The target is a bacterial transcriptional regulator of the XRE family. Its binding site spans a helical stretch rich in alanines and charged residues, strands bearing aromatic and aliphatic side chains, and the surrounding loops.

Target sequence: MARTVKRKSLGQRLRRLREERGMSLETLANETGQARDYLEKIEKDEAIPPVAVLLTLGRALEVDSGELLKDDETAEAAERRAQAVRTRTDHYSYRVLTPEALHKHLKGFRVVIEPASDLDGPGYQHEGEEFVYVLAGEVRITVGNNVNDLKPGDSLHFNSGVIHTLRNTGDQTCELIVVLYTP

The starting design is a helical minibinder of 93 residues: SEEEEEELEDELFVELLEEEGPEFDPDFQKFLNLFFEIIEMVENGESAEDIQKKLDELKELMRDSLNFFVIQFYGELRWIVLRAAKRKGINVQ

Predicted structure:
Amino acid sequence: MARTVKRKSLGQRLRRLREERGMSLETLANETGQARDYLEKIEKDEAIPPVAVLLTLGRALEVDSGELLKDDETAEAAERRAQAVRTRTDHYSYRVLTPEALHKHLKGFRVVIEPASDLDGPGYQHEGEEFVYVLAGEVRITVGNNVNDLKPGDSLHFNSGVIHTLRNTGDQTCELIVVLYTP
Amino acid sequence: SEEEEEELEDELFVELLEEEGPEFDPDFQKFLNLFFEIIEMVENGESAEDIQKKLDELKELMRDSLNFFVIQFYGELRWIVLRAAKRKGINVQ
């Protein structure tokens, strides 16, 4: 995938914390016993620091270890998010019901959700309104903290600007009509 | 801090969406590439007016799409931009 934009990295985050505290690389080197050039490489993502160095950096920068140095928590969070994205995309398929709605505000879809999702993903959230009608199977639609369990023939209308999820809670394929209004 | 945790969570979400999302869908990839362009503009401290124009283009790209996942992820990506802009003191909608 071709990209021109770089996301913030651990190195970029460490640099930001250092600069917020008014510390030069030389000062940080003196505080940590690390070579200045090595620290610069870490900040530029040209070196991968071991955990012991990260802990030393955290102490020198006076940051909570929970905010900076949670490799296990970061890896676990990344795995949960990866599983959630796979769940939201691998088990879901759709067909456009309103092909002439290109450039329009209201778009209809037939959405199919396969059973056996063990993980809640990050929620969907988009300005507008959403309407769901259950054609087959069972679905749990969570809107914020409100849980709605729907069966065939049930429907739900909600503010899609509130974070929401759709999860197949049954053993059968779930089929929905989903209408999205985007202002 | 809460702001630093928020930023990390946003960064991890975007990284995983790029790696594990609907990668073989050209409409989604075009949409995601525009999002990354906007994030770069925010990180470079470009003007709120220029960033807002690109945010408006992102919305129009979503409206011009019949891709379910483009619409579904638009709100999350927009909020990631808004949070990043706020951290830079840039006012966009």

Nothing here is measured in an experiment; all structures and binding outcomes are computed predictions. Each variant edits the working design, meaning the best binder so far, and is compared with it.

## Two leucines in helix 4

What happens when F68L and Q72L are made together? Predicted affinity stays about level, and the starting design stays in place.

The binder's Phe68 lies against the target's Tyr94, Phe109, Val111, Val178 and Leu180. Leucine reaches only the first two, but keeps the backbone hydrogen bond to Tyr94. At binder position 72, leucine still touches the target's Tyr124 and replaces a hydrogen bond to His126 with packing. The binder also shifts.

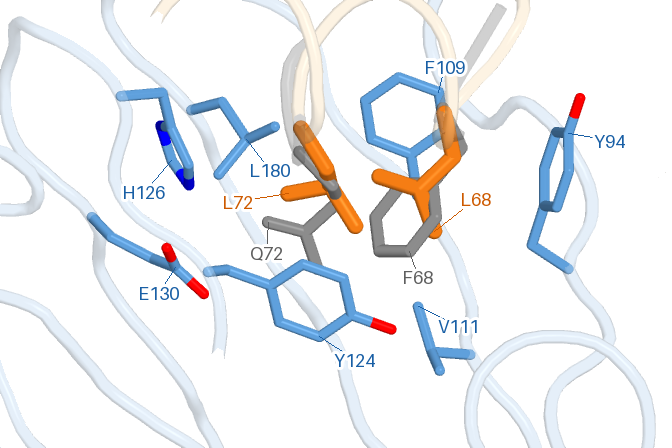
F68L and Q72L near the target's Tyr94, Phe109, Tyr124 and His126, with old side chains gray, new ones orange and target residues blue. Here and below, any dashes link polar atoms that lie close in one sampled model; some don't hold up in repeat predictions, and the text doesn't count them.

## Position 68 alone

How does F68L fare by itself? Predicted affinity rises, and this becomes the working design.

Leu68 again touches less of the target's strands, but the binder resettles, bringing its Glu4 against the target's Ile48 and its Glu9 into a salt bridge with the target's Arg81. The smaller side chain may allow a better overall fit. Q72L apparently cancels this gain, though the hydrogen bond to the target's His126 cannot explain why, since both variants lose it.

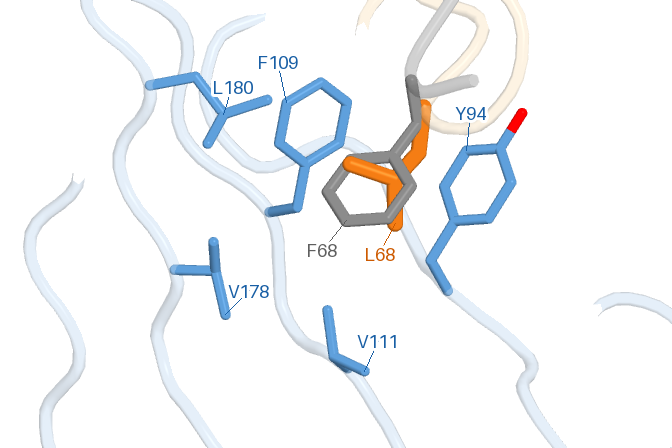
F68L among the target's Tyr94, Phe109, Val111, Val178 and Leu180.

## Two helices and a loop

What do E9D, N67W and F73I do? Predicted affinity falls sharply.

No reliable pose emerges, so only the old contacts offer clues. Shortening the binder's Glu9 may strain its salt bridge to the target's Arg81. Binder Asn67 hydrogen-bonds to the target's Tyr94, and binder Phe73 rests on the target's Val85 and Tyr124. Disturbing any of these could be responsible.

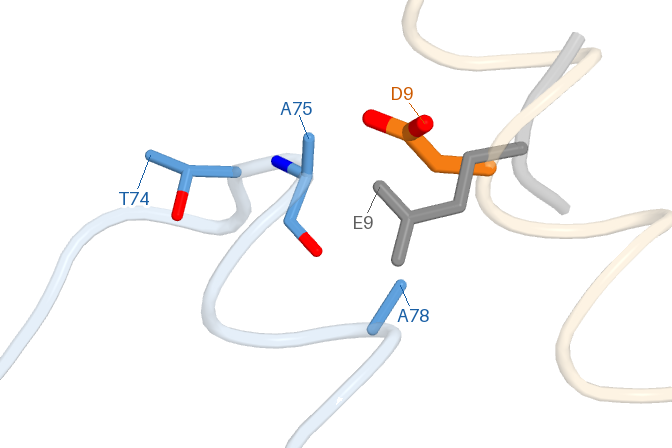
E9D near the target's Thr74, Ala75 and Ala78, with the old binder overlaid on the new pose.

## Positions 4, 66 and 73

And E4F, L66W and F73M? They bring a large fall in predicted affinity.

Again the binder cannot be placed with confidence. Its loop residue Leu66 normally nestles among the target's Val96, Pro99, Leu102 and Lys107, where tryptophan may be too bulky. But the binder's Glu4 and Phe73 also touch the target, so the cause is unresolved.

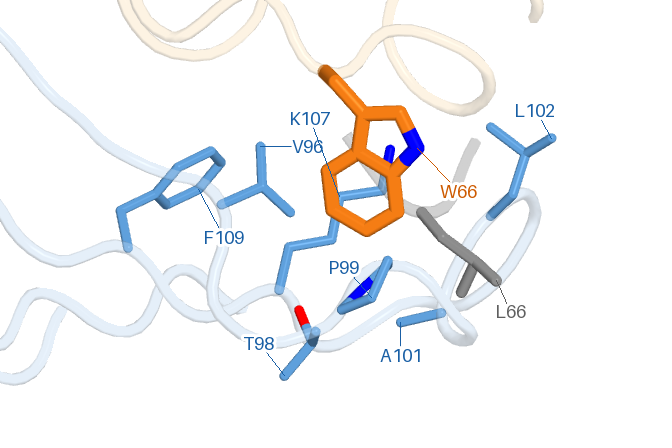
L66W by the target's Val96, Pro99, Leu102 and Lys107, with the old binder overlaid on the new pose.

## Charge at position 20

What does E20K do to the loop after helix 1? Predicted affinity falls.

The binder's Glu20 forms a salt bridge with the target's Arg86. Lysine still lies against that arginine but shares its positive charge, a likely reason for the decline. The binder moves, and helix 1 loses contacts with the target's Ile48, Ala77 and Ala78.

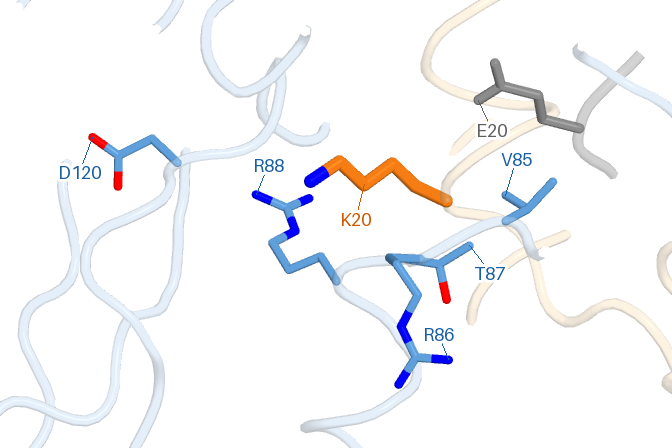
E20K near the target's Val85, Arg86 and Arg88, with the old binder superimposed on the new pose.

## Valine in helix 1

Does L8V make a difference? Yes, predicted affinity falls.

The binder's Leu8 reaches the target's Ile48 and Thr74, while valine, apparently too short in this pose, makes no lasting contact. The salt bridge from binder Glu9 to target Arg81 disappears too.

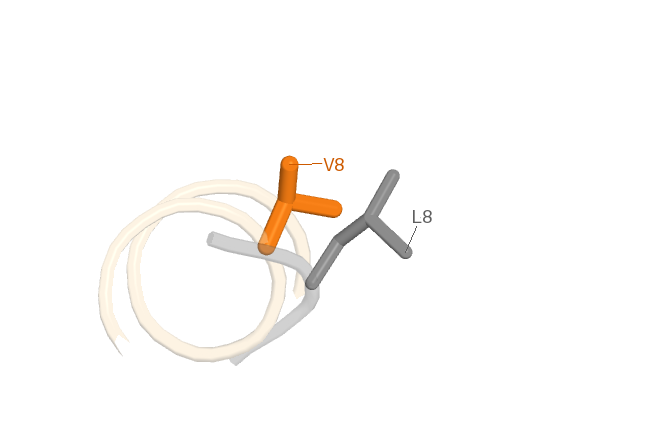
L8V, with the old binder overlaid on the new pose and no target residue close enough to draw.

## Asparagine at position 24

What follows from F24N? The result is a fall in predicted affinity.

The binder's Phe24 extends from a loop onto the target's Val85. Small, polar asparagine is probably a poor partner for that hydrophobic side chain, although the new pose is too uncertain to show this.

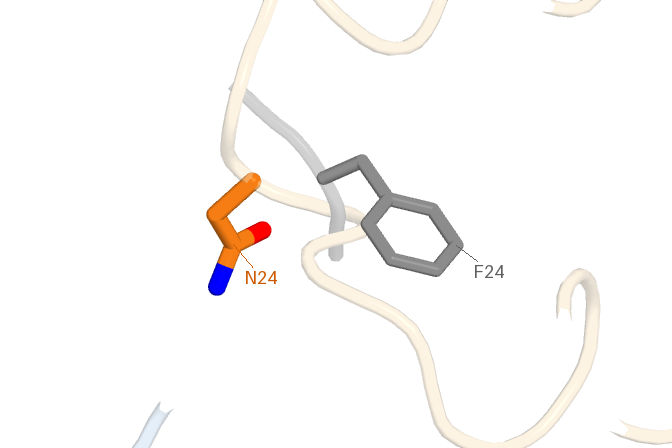
F24N, with the old binder superimposed on the new pose and no target residue within drawing range.

## Two aromatics in helix 4

How do F69L and W79Y fare together? Predicted affinity rises, and both edits are carried forward.

The binder's Phe69 touches the target's Arg88, Thr89, Tyr92 and Tyr94, of which leucine retains only Thr89. Neither side chain at binder position 79 makes a consistent contact here. Binder Pro22 gains a backbone hydrogen bond to the target's Arg86, but contacts at the edited positions do not explain the improvement.

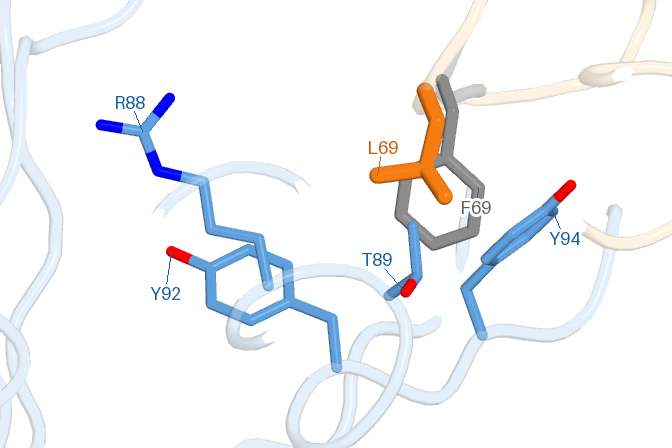
F69L beside the target's Arg88, Thr89, Tyr92 and Tyr94.

## Charge at position 76

What is the effect of E76K in helix 4? Predicted affinity falls steeply.

The binder's Glu76 pairs with the target's Arg81, which lysine would be expected to repel. The binder shifts, gaining backbone hydrogen bonds to the target's Gln125 while helix 1 loses contacts with the target's Ile48 and Thr74. The new bonds seem a poor exchange for the salt bridge and packing.

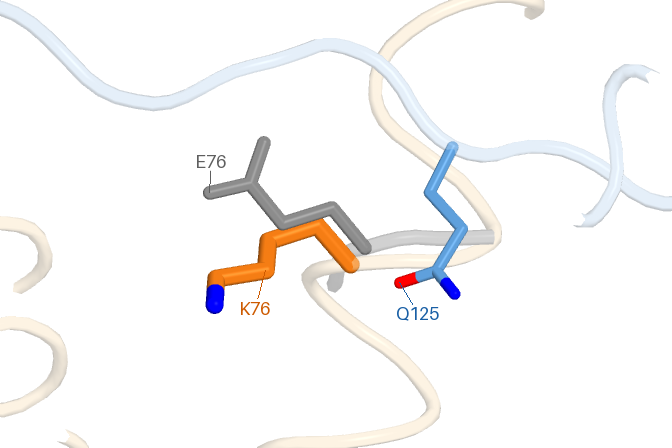
E76K and the target's Gln125, with the old binder overlaid on the new pose.

## A proline and a leucine

Do P26E and L77G matter? They do: predicted affinity falls.

Neither position holds a stable contact with the target, before or after. Removing a loop proline and putting glycine in helix 4 may loosen the binder's own fold. That would fit the distant losses, where helix 1 gives up contacts with the target's Ile48 and Val51.

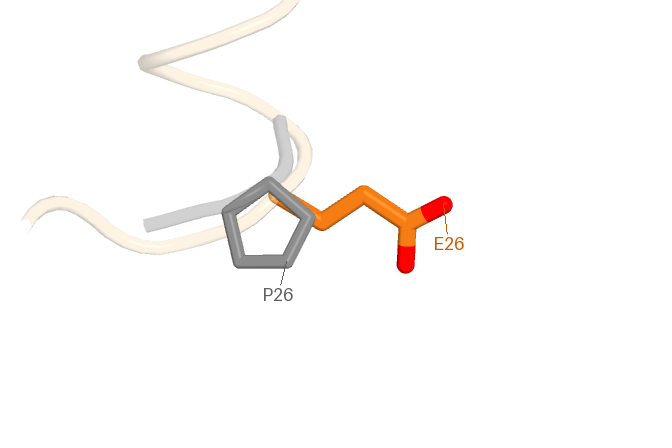
P26E, with no target residue near enough to be shown.

## Edits across three helices

What comes of combining E43K, M62Q and L69F? Predicted affinity rises, and all three enter the working design.

Restoring the binder's Phe69 recovers packing against the target's Tyr92 and Tyr94, natural partners for an aromatic ring. Binder position 43 has no regular target contact either way, and position 62 goes from grazing the target's Lys107 to grazing its Thr182. The ring is a plausible contributor, but this variant cannot separate the three.

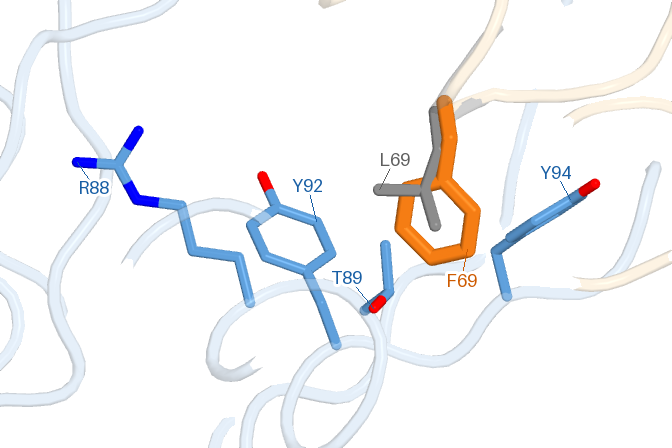
L69F with the target's Arg88, Thr89, Tyr92 and Tyr94.

## Positions 64 and 73

How does the design respond to D64N and F73K? Its predicted affinity falls a long way.

The binder's Asp64, in helix 3, hydrogen-bonds to the target's His103, which asparagine could in principle also do. F73K is more drastic, putting a charge where a ring meets the target's Val85 and Tyr124. With two edits and no trustworthy pose, that remains a suspicion.

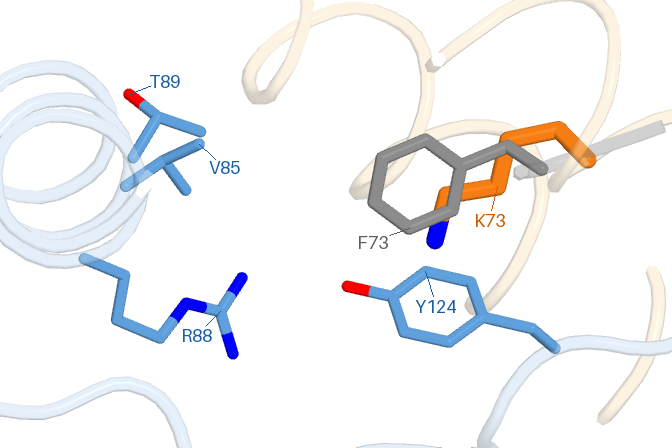
F73K near the target's Val85, Arg88, Thr89 and Tyr124.

## Size and branching in helix 1

What about E4W with L12I? This pair makes predicted affinity fall.

Tryptophan at binder position 4 keeps the target's Ile48 and adds its Val51. Isoleucine at position 12 loses Val51 while retaining the target's Leu69, Ala75 and Ala78. Neighbouring binder residues lose packing on Ile48 and a hydrogen bond to Val51, suggesting that the helix sits less well overall.

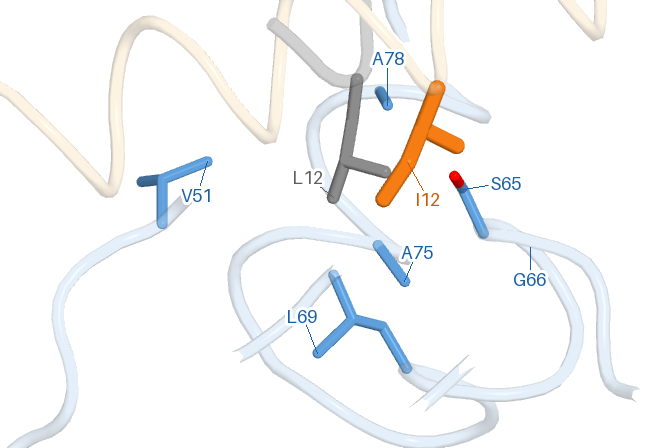
L12I among the target's Val51, Leu69, Ala75 and Ala78.

## Three acidic residues

Where do E4M, E5T and D10G lead? To a large fall in predicted affinity.

The binder's Glu4 and Glu5 touch the target's Ile48, and binder Asp10 forms a salt bridge with the target's Arg81. None of the replacements maintains a contact, and the pose changes, bringing helix 4 against the target's Ala52 and Leu55. Lost negative charge and a helix-weakening glycine could both contribute.

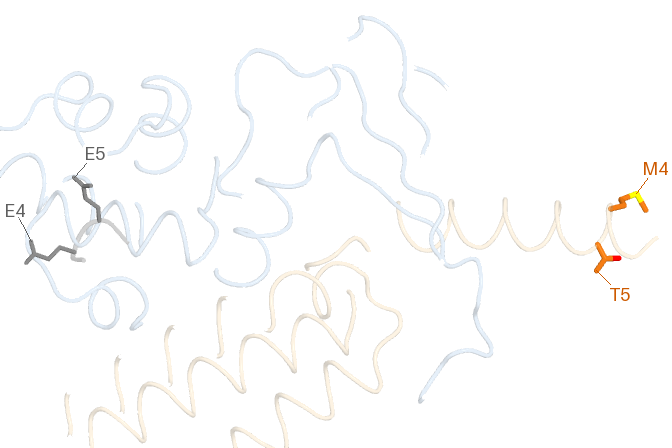
E4M and E5T, with the old binder overlaid on the new pose and no target residue close enough to draw.

## Position 69 alone

What does F69L do without companions? Predicted affinity falls sharply, so Phe69 stays.

Leucine keeps the target's Thr89 but loses its Tyr92 and Tyr94, which argues that the aromatic packing matters. The earlier gain with F69L and W79Y may therefore have come despite the leucine, or its effect may depend on the surrounding sequence.

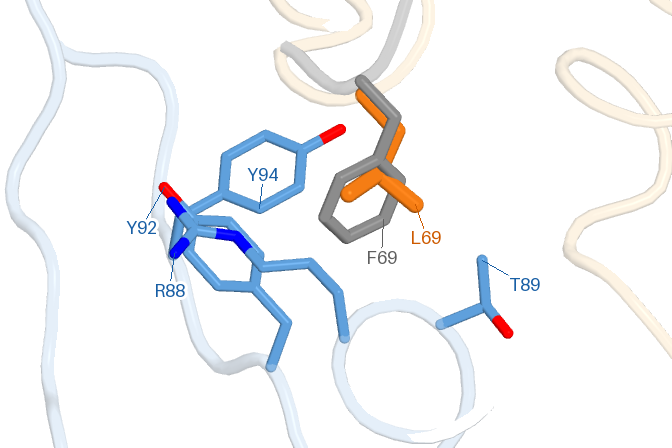
F69L next to the target's Arg88, Thr89, Tyr92 and Tyr94.

## Positions 8 and 74

How do L8E and Y74L turn out? Predicted affinity rises, making this the working design.

Binder position 8 gives up packing on the target's Ile48 and Thr74 and places a negative charge near the target's Asp71. Binder position 74 loses a faint contact with the target's Gln125. Neither change looks helpful locally, but the binder repositions: its Glu5 gains a salt bridge with the target's Lys70, and its Phe13 meets the target's Ala78. This rearrangement may explain the gain, which cannot be assigned to either edit.

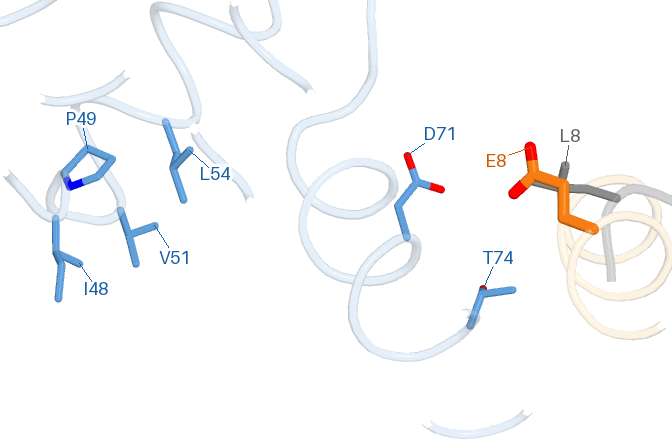
L8E near the target's Ile48, Val51, Asp71 and Thr74.

## Two charged side chains

What changes with E8V and R78Q? Predicted affinity holds roughly steady, and neither edit is kept.

Valine removes the like-charge pairing with the target's Asp71 and touches its Thr74. Glutamine, in helix 4, gives up the salt bridge from binder Arg78 to target Glu127. A benefit and a cost may be cancelling.

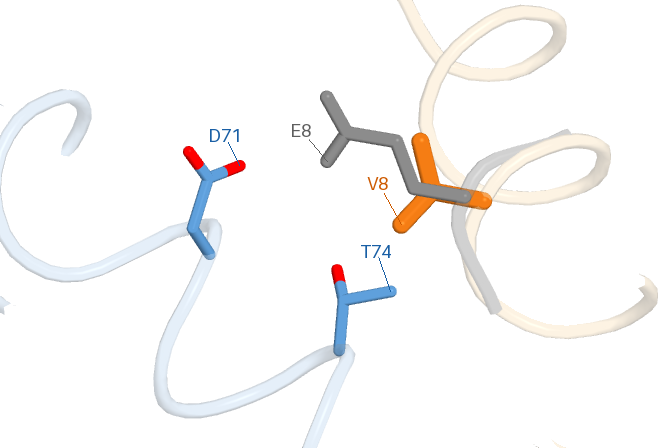
E8V beside the target's Asp71 and Thr74.

## What this target wants

The best design overall is the one reached with L8E and Y74L. It also carries E43K, M62Q, F68L and W79Y, and its predicted affinity is far above the starting design's, with a confidently modelled interface.

Final sequence: SEEEEEEEEDELFVELLEEEGPEFDPDFQKFLNLFFEIIEMVKNGESAEDIQKKLDELKELQRDSLNLFVIQFLGELRYIVLRAAKRKGINVQ

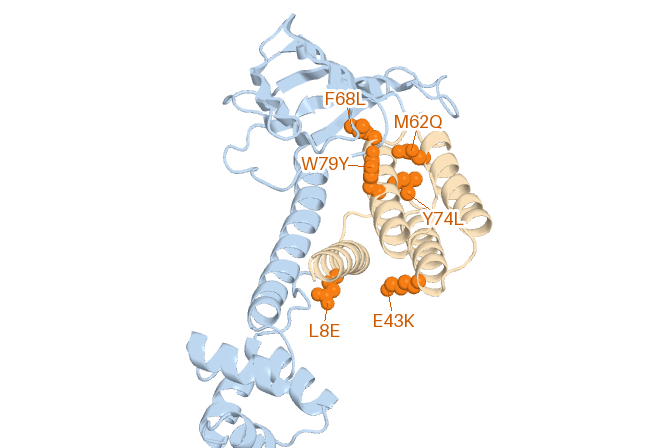
The final complex, with the target pale blue, the binder pale orange and side chains that differ from the start as orange spheres.

The predictions favor carefully sized hydrophobic residues against the target's strands. Single edits support leucine at binder position 68, facing the target's Tyr94 and Phe109, and phenylalanine at 69, facing its Tyr92 and Tyr94. The binder's Leu66 extends this patch, while its Leu12, Phe13, Leu16 and Leu17 cover the target's alanine-rich helical surface. In the final model, binder Tyr79 also lies along the target's loop from Gln125 to Glu127, and binder Arg63 and Asp64 hydrogen-bond to the target's His103.

They also favor acidic residues facing the basic side chains of the helical stretch. The binder's Glu9, Asp10 and Glu76 pair with the target's Arg81, and binder Glu5 with the target's Lys70. Position 8 has no simple rule, as its preference seems to depend on the pose.

The edits to avoid, by these predictions, are lysine at binder position 20 or 76 and asparagine in place of Phe24. Replacing Phe73 or putting glycine into a helix also accompanies lower predicted affinity every time, though always alongside other edits.